The target was an SMI1/KNR4 family protein from Pseudomonadota.

Target sequence: MAKFELYAAEQLPQGFEFPAEIKDFAATGKHPDLGPWWFIDANSRAGKLAYSARQHDGRNLIPFAKVDDGRGDVACFDGDDLSGDPKVLMLVLDDSGRSYSFTNFSQWKAAALKDAAN

Starting minibinder: SDPLYDENDRLIVELAKKLLFEELRFGRNISEDTESLVMAIVEAADEYEASGGKDEAAKERAKSEIERYRALV

The predicted pose of the binder on its target:
């Protein structure tokens, strides 16, 4: 499994902290198989595009994962949530008008694992 | 001429965002050339928008990069 980098402190809102679990996944490259979901490496081409795309949404989004199942949705932490266990807000890149979210990283991960089992 | 290219900053900025979202939407396998062009387009369009439509060099750069992007795809 490949390590990935999260966005650097200078790219993050003041006081924002990633959940401990995704920091561990990033540092070790060891995480469950999430099916079509994959973690975005901040230094990758996708990571650079995602960072630029967040600036055009209006919410304070911090991308961390993307789905490869035709939807192309991007899972993002809510950068205004400074609890250390932030909400997950979805960046939907098509014109469908879909909007959805998860209470935290664990709830998003559970949904991603359910997709992988199917 | 193409009216979309001859219109003001609103259409260029809207086009830049659309290209960014499309490439990100499909982009696990984004080529280096595609990423560079999309980022150049977005940067020029953002500079133009930030100037209140006054940075004509940024506008012309965005148009030029959009033409390069279209030739690539």
């Amino acid at each position: 499994m490949a390590k990935f980098e999260l966005y650097a402190a200078e790219q993050l809102p003041q006081g924002f902290e990633f959940p401990a679990e995704i920091k561990d996944f990033a540092a070790t490259g060891k995480h469950p198989d999430l099916g079509p979901w994959w973690f975005i490496d901040a230094n990758s081409r996708a990571g650079k595009l995602a960072y630029s795309a967040r600036q055009h949404d209006g919410r304070n989004l911090i991308p961390f994962a993307k789905v490869d199942d035709g939807r192309g949705d991007v899972a993002c932490f809510d950068g205004d949530d400074l609890s250390g266990d932030p909400k997950v807000l979805m960046l939907v890149l098509d014109d469908s008008g879909r909007s959805y979210s998860f209470t935290n990283f664990s709830q998003w991960k559970a949904a991603a694992l359910k997709d992988a089992a199917n | 001429s193409d009216p979309l290219y001859d219109e003001n900053d609103r259409l260029i900025v809207e086009l830049a965002k659309k290209l960014l979202f499309e490439e990100l939407r499909f982009g696990r396998n984004i080529s280096e050339d595609t990423e560079s062009l999309v980022m150049a387009i977005v940067e020029a369009a953002d500079e133009y928008e930030a100037s209140g439509g006054k940075d004509e060099a940024a506008k012309e750069r965005a148009k030029s990069e959009i033409e390069r992007y279209r030739a690539l795809v």

Every structure and binding verdict here was computed from a model, not measured.

The first mutant carried R25M and D46E, and its predicted affinity was severely compromised. Binder Arg25, in the first helix, had made a backbone hydrogen bond to target Lys66 and lain against Leu93 and Asp94, whereas binder Asp46 only grazed target His56. Losing a positive charge beside Asp94 may have hurt, but the mutant could not be placed reliably. The starting design remained the running best, the parent of each mutant until one beat it.

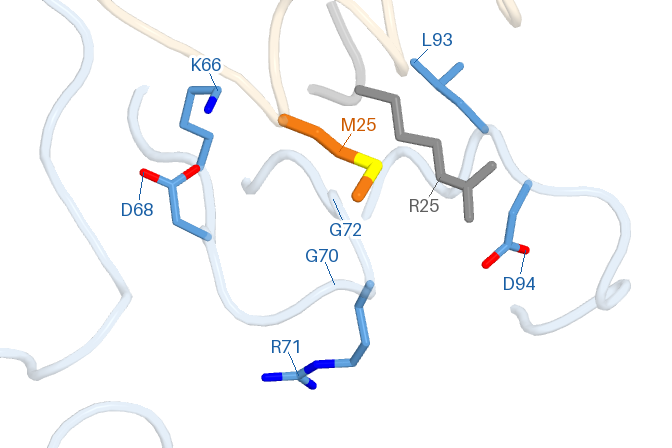
R25M near target Lys66, Leu93 and Asp94, with the old side chain gray, the new one orange and target residues blue. These views use one predicted model apiece and draw its polar contacts as dashes; the text counts only contacts that most of the models share.

For predicted binding, F21W with E32R was harmful. Binder Trp21 kept the phenylalanine's contacts with target Ala53, His56 and Leu93. Binder Arg32 came against target Arg45, which lost its backbone hydrogen bond with binder Ile30. Adjacent positive charges or the bulkier ring could have been responsible.

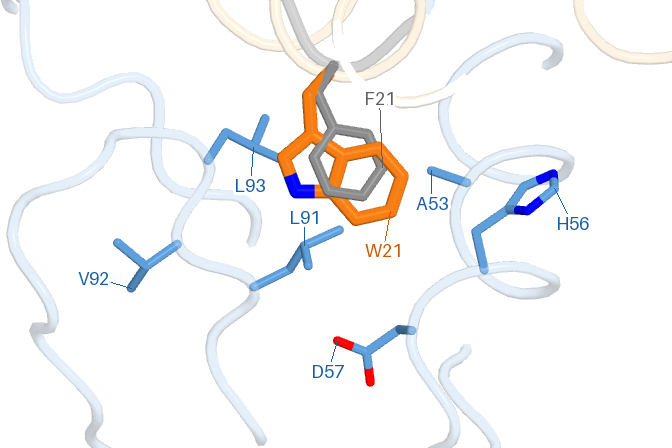
F21W beside target Ala53, His56 and Leu93.

The computed binding call for R28F with E32D was a loss. In the binder's loop, Arg28 had rested on target Trp38 and formed a salt bridge with Asp68, which phenylalanine could not reproduce. Binder Glu32 had only brushed target Arg45. The bridge was the likelier casualty, though no dependable model of the complex emerged.

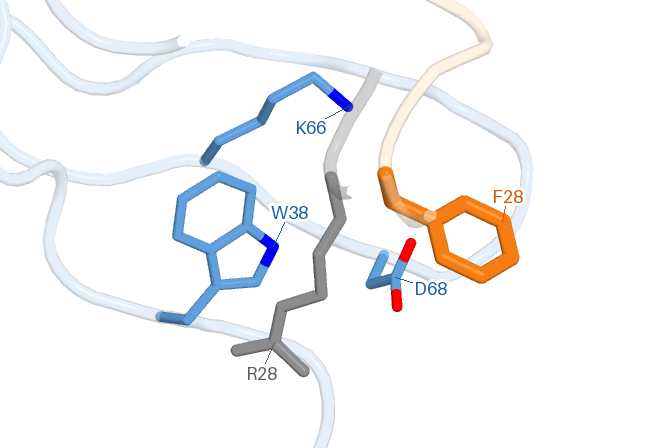
R28F beside target Trp38, Lys66 and Asp68.

The binder with I30K and M39N was predicted to be a far weaker hit than the running best. Its Ile30 and Met39 had both covered target Leu49, with Met39 also reaching Ser52. Polar replacements probably suited that exposed leucine poorly, although the mutant's placement was uncertain.

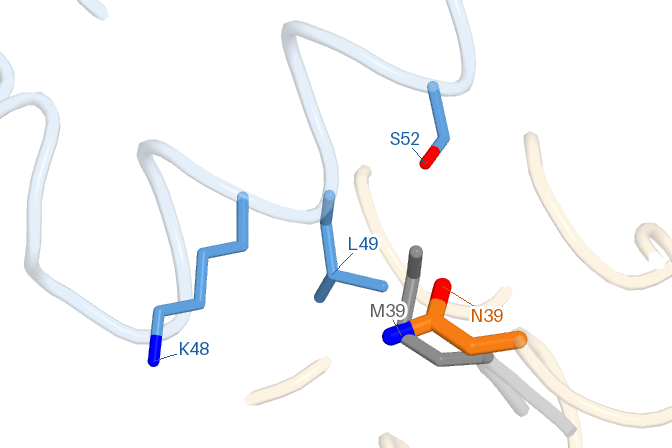
M39N near target Lys48, Leu49 and Ser52.

Introduced together, L24F and R28D gave a much lower predicted affinity. Binder Leu24 had nestled among target Leu49, Ala50, Lys66, Val74 and Leu93, where a ring might not fit. Aspartate at binder position 28 replaced the partner of target Asp68 with a like charge. Either could explain why no convincing bound arrangement was found.

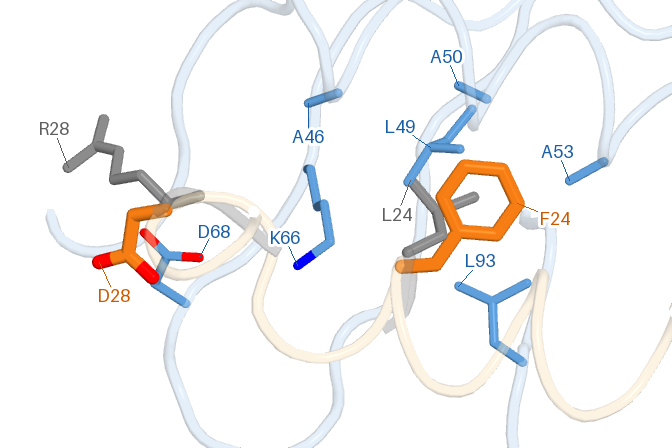
L24F and R28D laid onto the earlier pose, near target Leu49, Lys66, Asp68 and Leu93.

For modelled binding, E32D with M39W was very harmful. The first edit shortened a binder side chain at the fringe of target Arg45, and the second put a rigid indole where flexible methionine had met target Leu49 and Ser52. Crowding was plausible, but there was no trustworthy structure to confirm it.

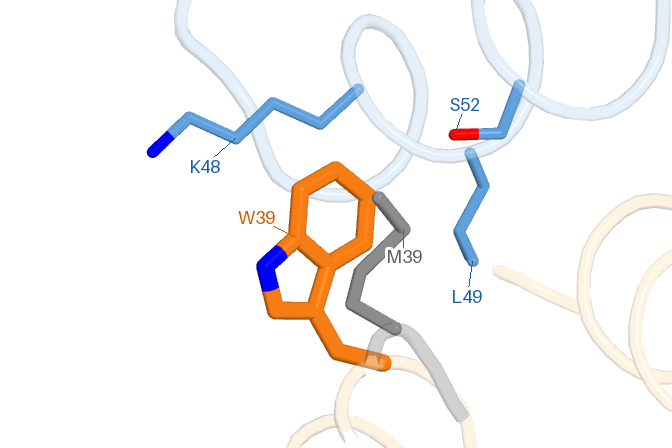
M39W near target Lys48, Leu49 and Ser52.

The predicted binding call for V13T with E35F was a gain. In the binder's second helix, Glu35 had contacted only target Arg45, while Phe35 spread across Arg45, Lys48 and Leu49, and binder Met39 let go of Leu49. The ring probably suited the leucine and the hydrocarbon stems of the two basic residues. Binder position 13 made no steady contact, though its effect was not isolated. Both edits were carried forward.

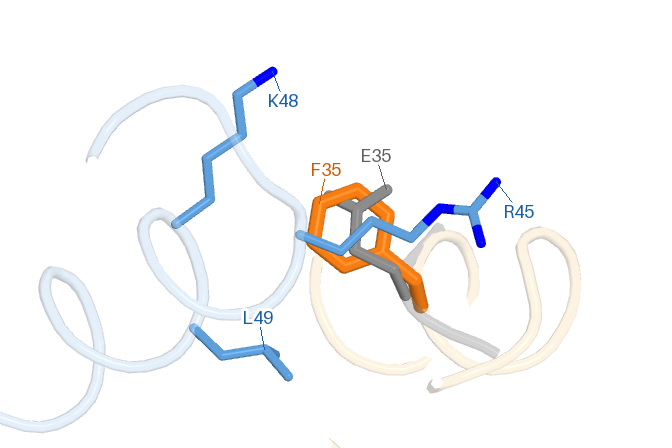
E35F beside target Arg45, Lys48 and Leu49.

With A45R and S51A, the binder was a far weaker predicted hit than the running best. Neither its Ala45 nor its Ser51 had steadily touched the target, and the mutant had no reliable placement, so the contacts did not explain the result.

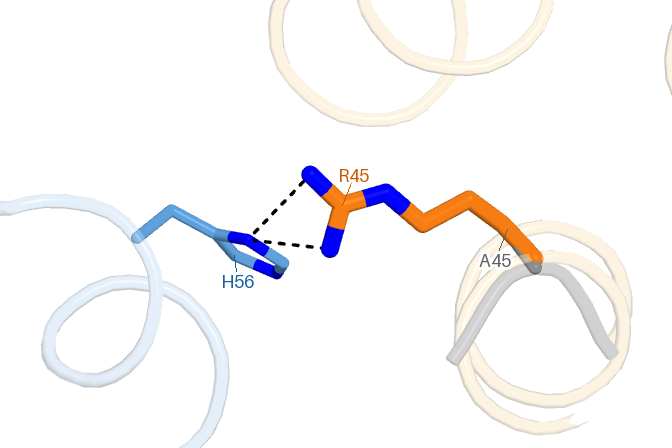
Binder edit A45R, shown with target His56.

Introducing E23L and F35Q sharply reduced the expected affinity. Binder Glu23 had only skimmed target Leu49, whereas Phe35 had covered target Arg45, Lys48 and Leu49. Trading that ring for a polar amide seemed the likelier cause, but the new complex was too uncertain to interpret.

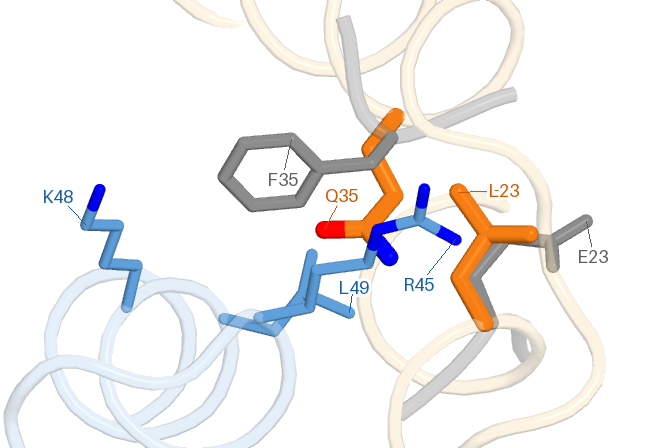
F35Q and E23L near target Arg45, Lys48 and Leu49.

For predicted binding, K17A with F21L was detrimental. Binder Ala17 lost the lysine's contact with target His56, and binder Leu21 left His56 and scarcely reached target Ala53 and Leu93. The smaller side chains apparently left this patch underfilled.

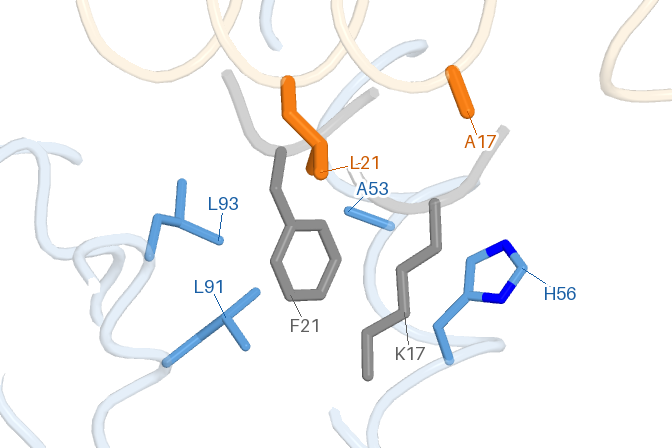
F21L and K17A near target Ala53, His56 and Leu93.

The computed call for F26N with S31E was a gain in binding. Binder Asn26 gave up a marginal contact with target Lys66, and binder Glu31, like the serine, only grazed target Arg45. The new contacts lay elsewhere: binder Glu23 and Met39 met target Leu49, and binder Ile30 met target Ala46. The edits may have helped the loop settle, and both joined the running best.

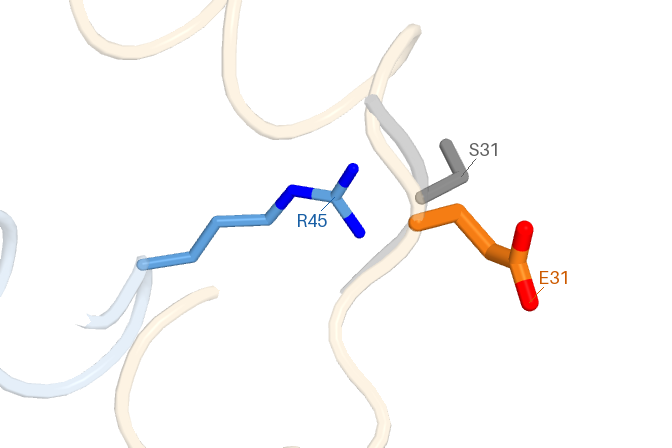
S31E beside target Arg45.

The binder with E23Y and I30Y was a stronger predicted hit than the running best. Its Tyr23 stayed on target Leu49, and its Tyr30 kept the backbone hydrogen bond to target Arg45 and the packing against Arg45, Ala46 and Leu49. Binder Phe21 gained contact with target His56, and binder Arg25 with target Gly72 and Asp94, while binder Leu24 and Met39 lost target Val74 and Leu49, respectively. Broad rings may have seated the binder better against the target helix. Both edits were kept.

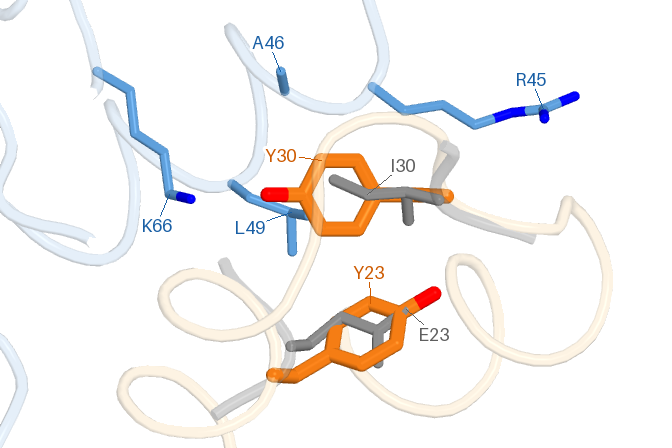
I30Y and E23Y near target Arg45, Ala46, Leu49 and Lys66.

Introduced into this binder, D9N and K17R left predicted affinity about the same. Binder position 9 stayed off the interface, and Arg17 lay against target His56 as lysine had, consistent with exchanging one long basic side chain for another. Neither edit was retained.

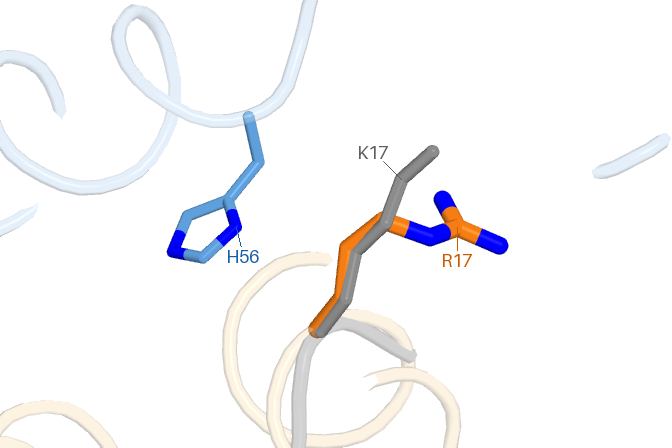
K17R beside target His56.

For computed binding, D9N with Y30I was very harmful. Binder Ile30 reached the same target residues as tyrosine, but binder Arg25 lost target Gly72, and binder Gly27 lost its backbone hydrogen bond to target Lys66. Since D9N had been tolerated in the previous mutant, Y30I was the probable cause, suggesting that the ring helped position the loop.

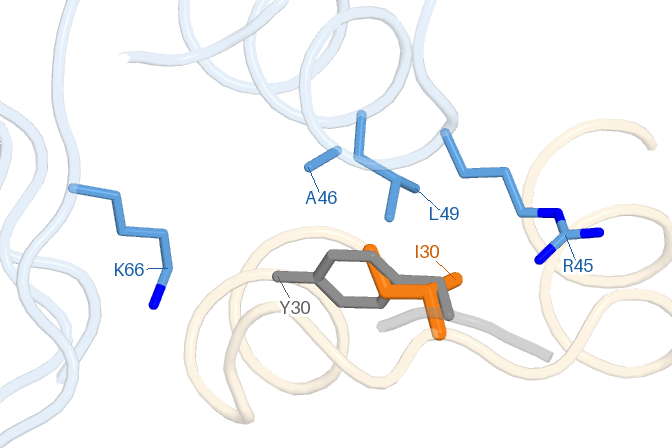
Y30I near target Arg45, Ala46, Leu49 and Lys66.

The predicted binding call for R25I with R28K was a heavy loss. Binder Arg25 had hydrogen-bonded to the backbone of target Gly70 and lain along Gly72, Leu93 and Asp94, while binder Arg28 rested on target Trp38. Isoleucine lacks arginine's reach and side-chain donors, and lysine its flat tip. With no credible bound structure, neither edit could be singled out.

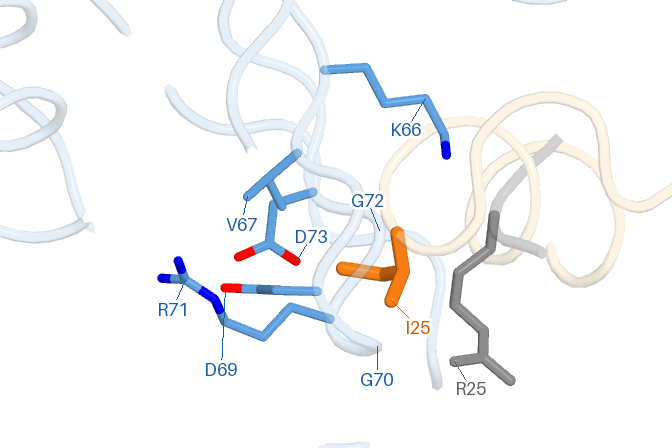
R25I laid onto the earlier pose, near target Lys66, Gly70 and Gly72.

The binder with K17R and R70K was modelled as a comparable hit to the running best. Its Arg17 again preserved the contact with target His56, and its position 70, in the third helix, had no steady partner on the target. The running best stood.

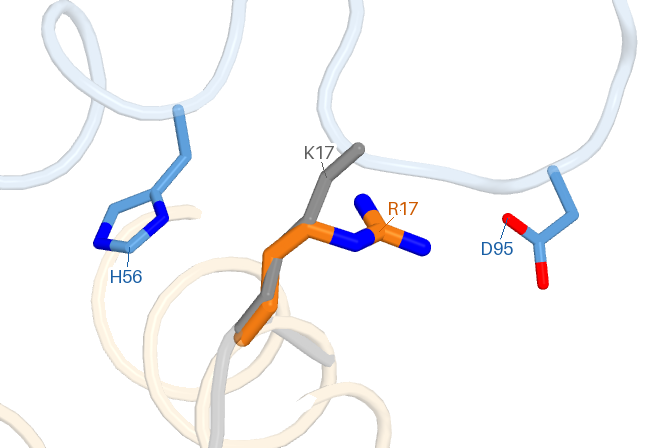
K17R near target His56 and Asp95.

Together, F21L and Y30I gave a greatly diminished predicted affinity. Binder Leu21 hardly reached target Ala53 and Leu93, and binder Ile30 kept target Arg45 but lost Ala46 and Leu49. The hydrogen bond from binder Gly27 to target Lys66 disappeared again. Hydrophobicity alone seemed a poor substitute for these rings.

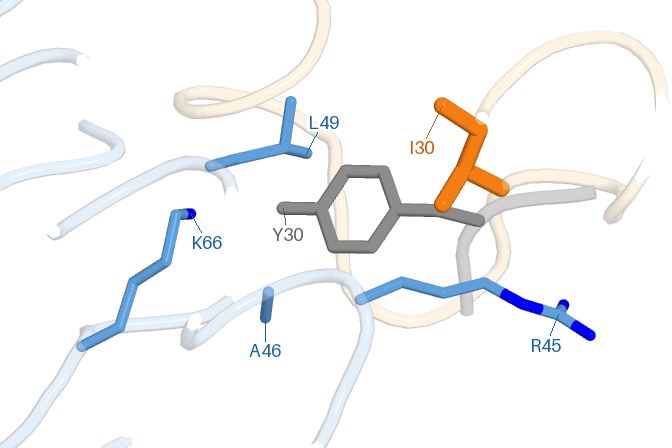
Y30I beside target Arg45, Ala46, Leu49 and Lys66.

For expected binding, F35P with D46N was highly damaging. Binder Pro35 retained only a glancing contact with target Arg45, and binder Asn46 hydrogen-bonded to target Ser52 instead of His56. Binder Leu24 also lost its hold on target Lys66. Proline removed the aromatic cover and may have distorted the second helix.

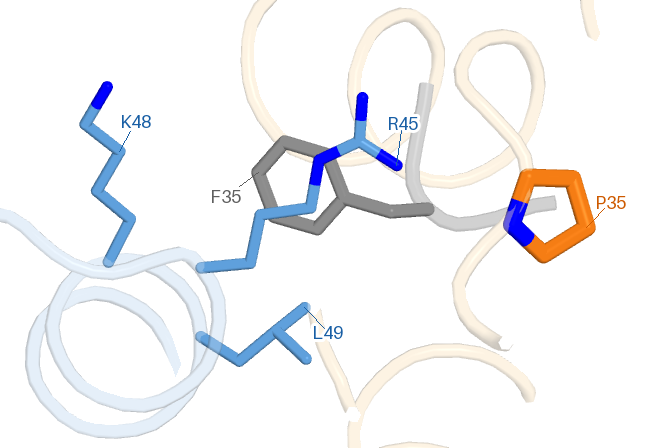
F35P beside target Arg45, Lys48 and Leu49.

The computed binding call for R25V with Y30S was a large loss. Binder Val25 merely brushed target Gly70 and Gly72, and binder Ser30 had no steady contact. The binder shifted, bringing its Ala16 onto target Ser52 and Ala53 and drawing its Phe21 off Ala53 and His56. Shortening both side chains probably removed anchors on either side of the loop.

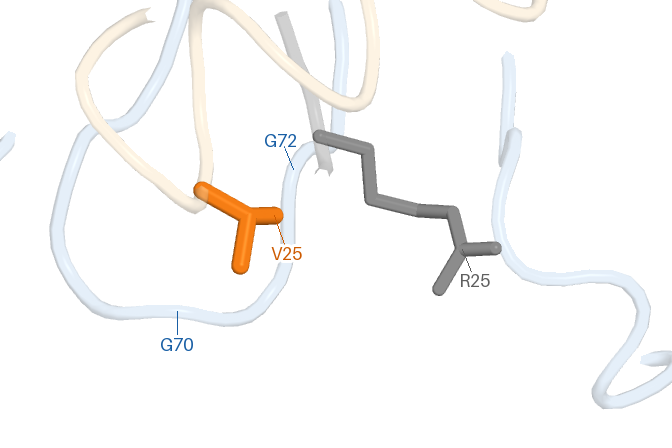
R25V near target Gly70 and Gly72, with the old binder laid onto the new pose.

The best design overall carried V13T, E23Y, F26N, I30Y, S31E and E35F. It was predicted to bind far better than the start, with a confidently modelled interface.

Final minibinder: SDPLYDENDRLITELAKKLLFEYLRNGRNYEEDTFSLVMAIVEAADEYEASGGKDEAAKERAKSEIERYRALV

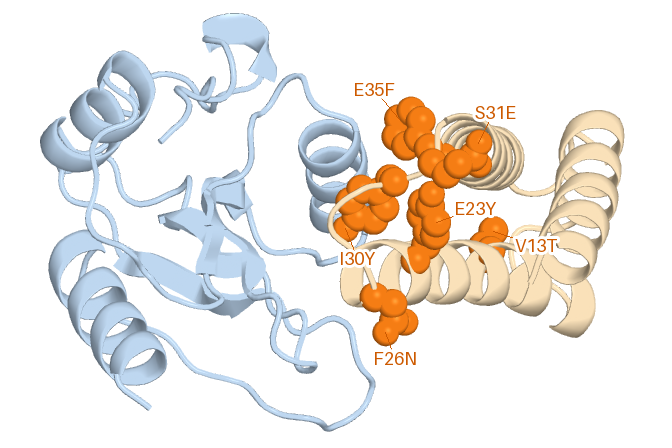
The final complex, with the target pale blue, the binder pale orange and side chains that differ from the start as orange spheres.

The predictions favored aromatic cover for the target helix around Arg45 and Leu49, supplied by binder Tyr23, Tyr30 and Phe35, with the clearest evidence for Tyr30. They also favored binder Phe21 against target Ala53, His56 and Leu93, and the compact binder Leu24 among target Leu49, Ala50, Lys66 and Leu93. Binder Leu20, never edited, covered target Ser52 and Ala53.

Around that core, the preferred binder kept Arg25 reaching toward target Gly70 and Asp94, Arg28 on target Trp38, and backbone hydrogen bonds from its positions 24, 25 and 27 to target Lys66. Binder Glu32 formed a salt bridge with target Arg45, while target His56 took a hydrogen bond with binder Asp46 and accepted either lysine or arginine at binder position 17.

Because edits came in pairs, individual blame remained tentative. The predictions disfavored mutants that removed the rings at binder positions 21, 30 or 35, enlarged 21 or 24, or replaced Arg25, Arg28, Glu32, Met39 or Asp46, and even edits away from the interface were not always tolerated.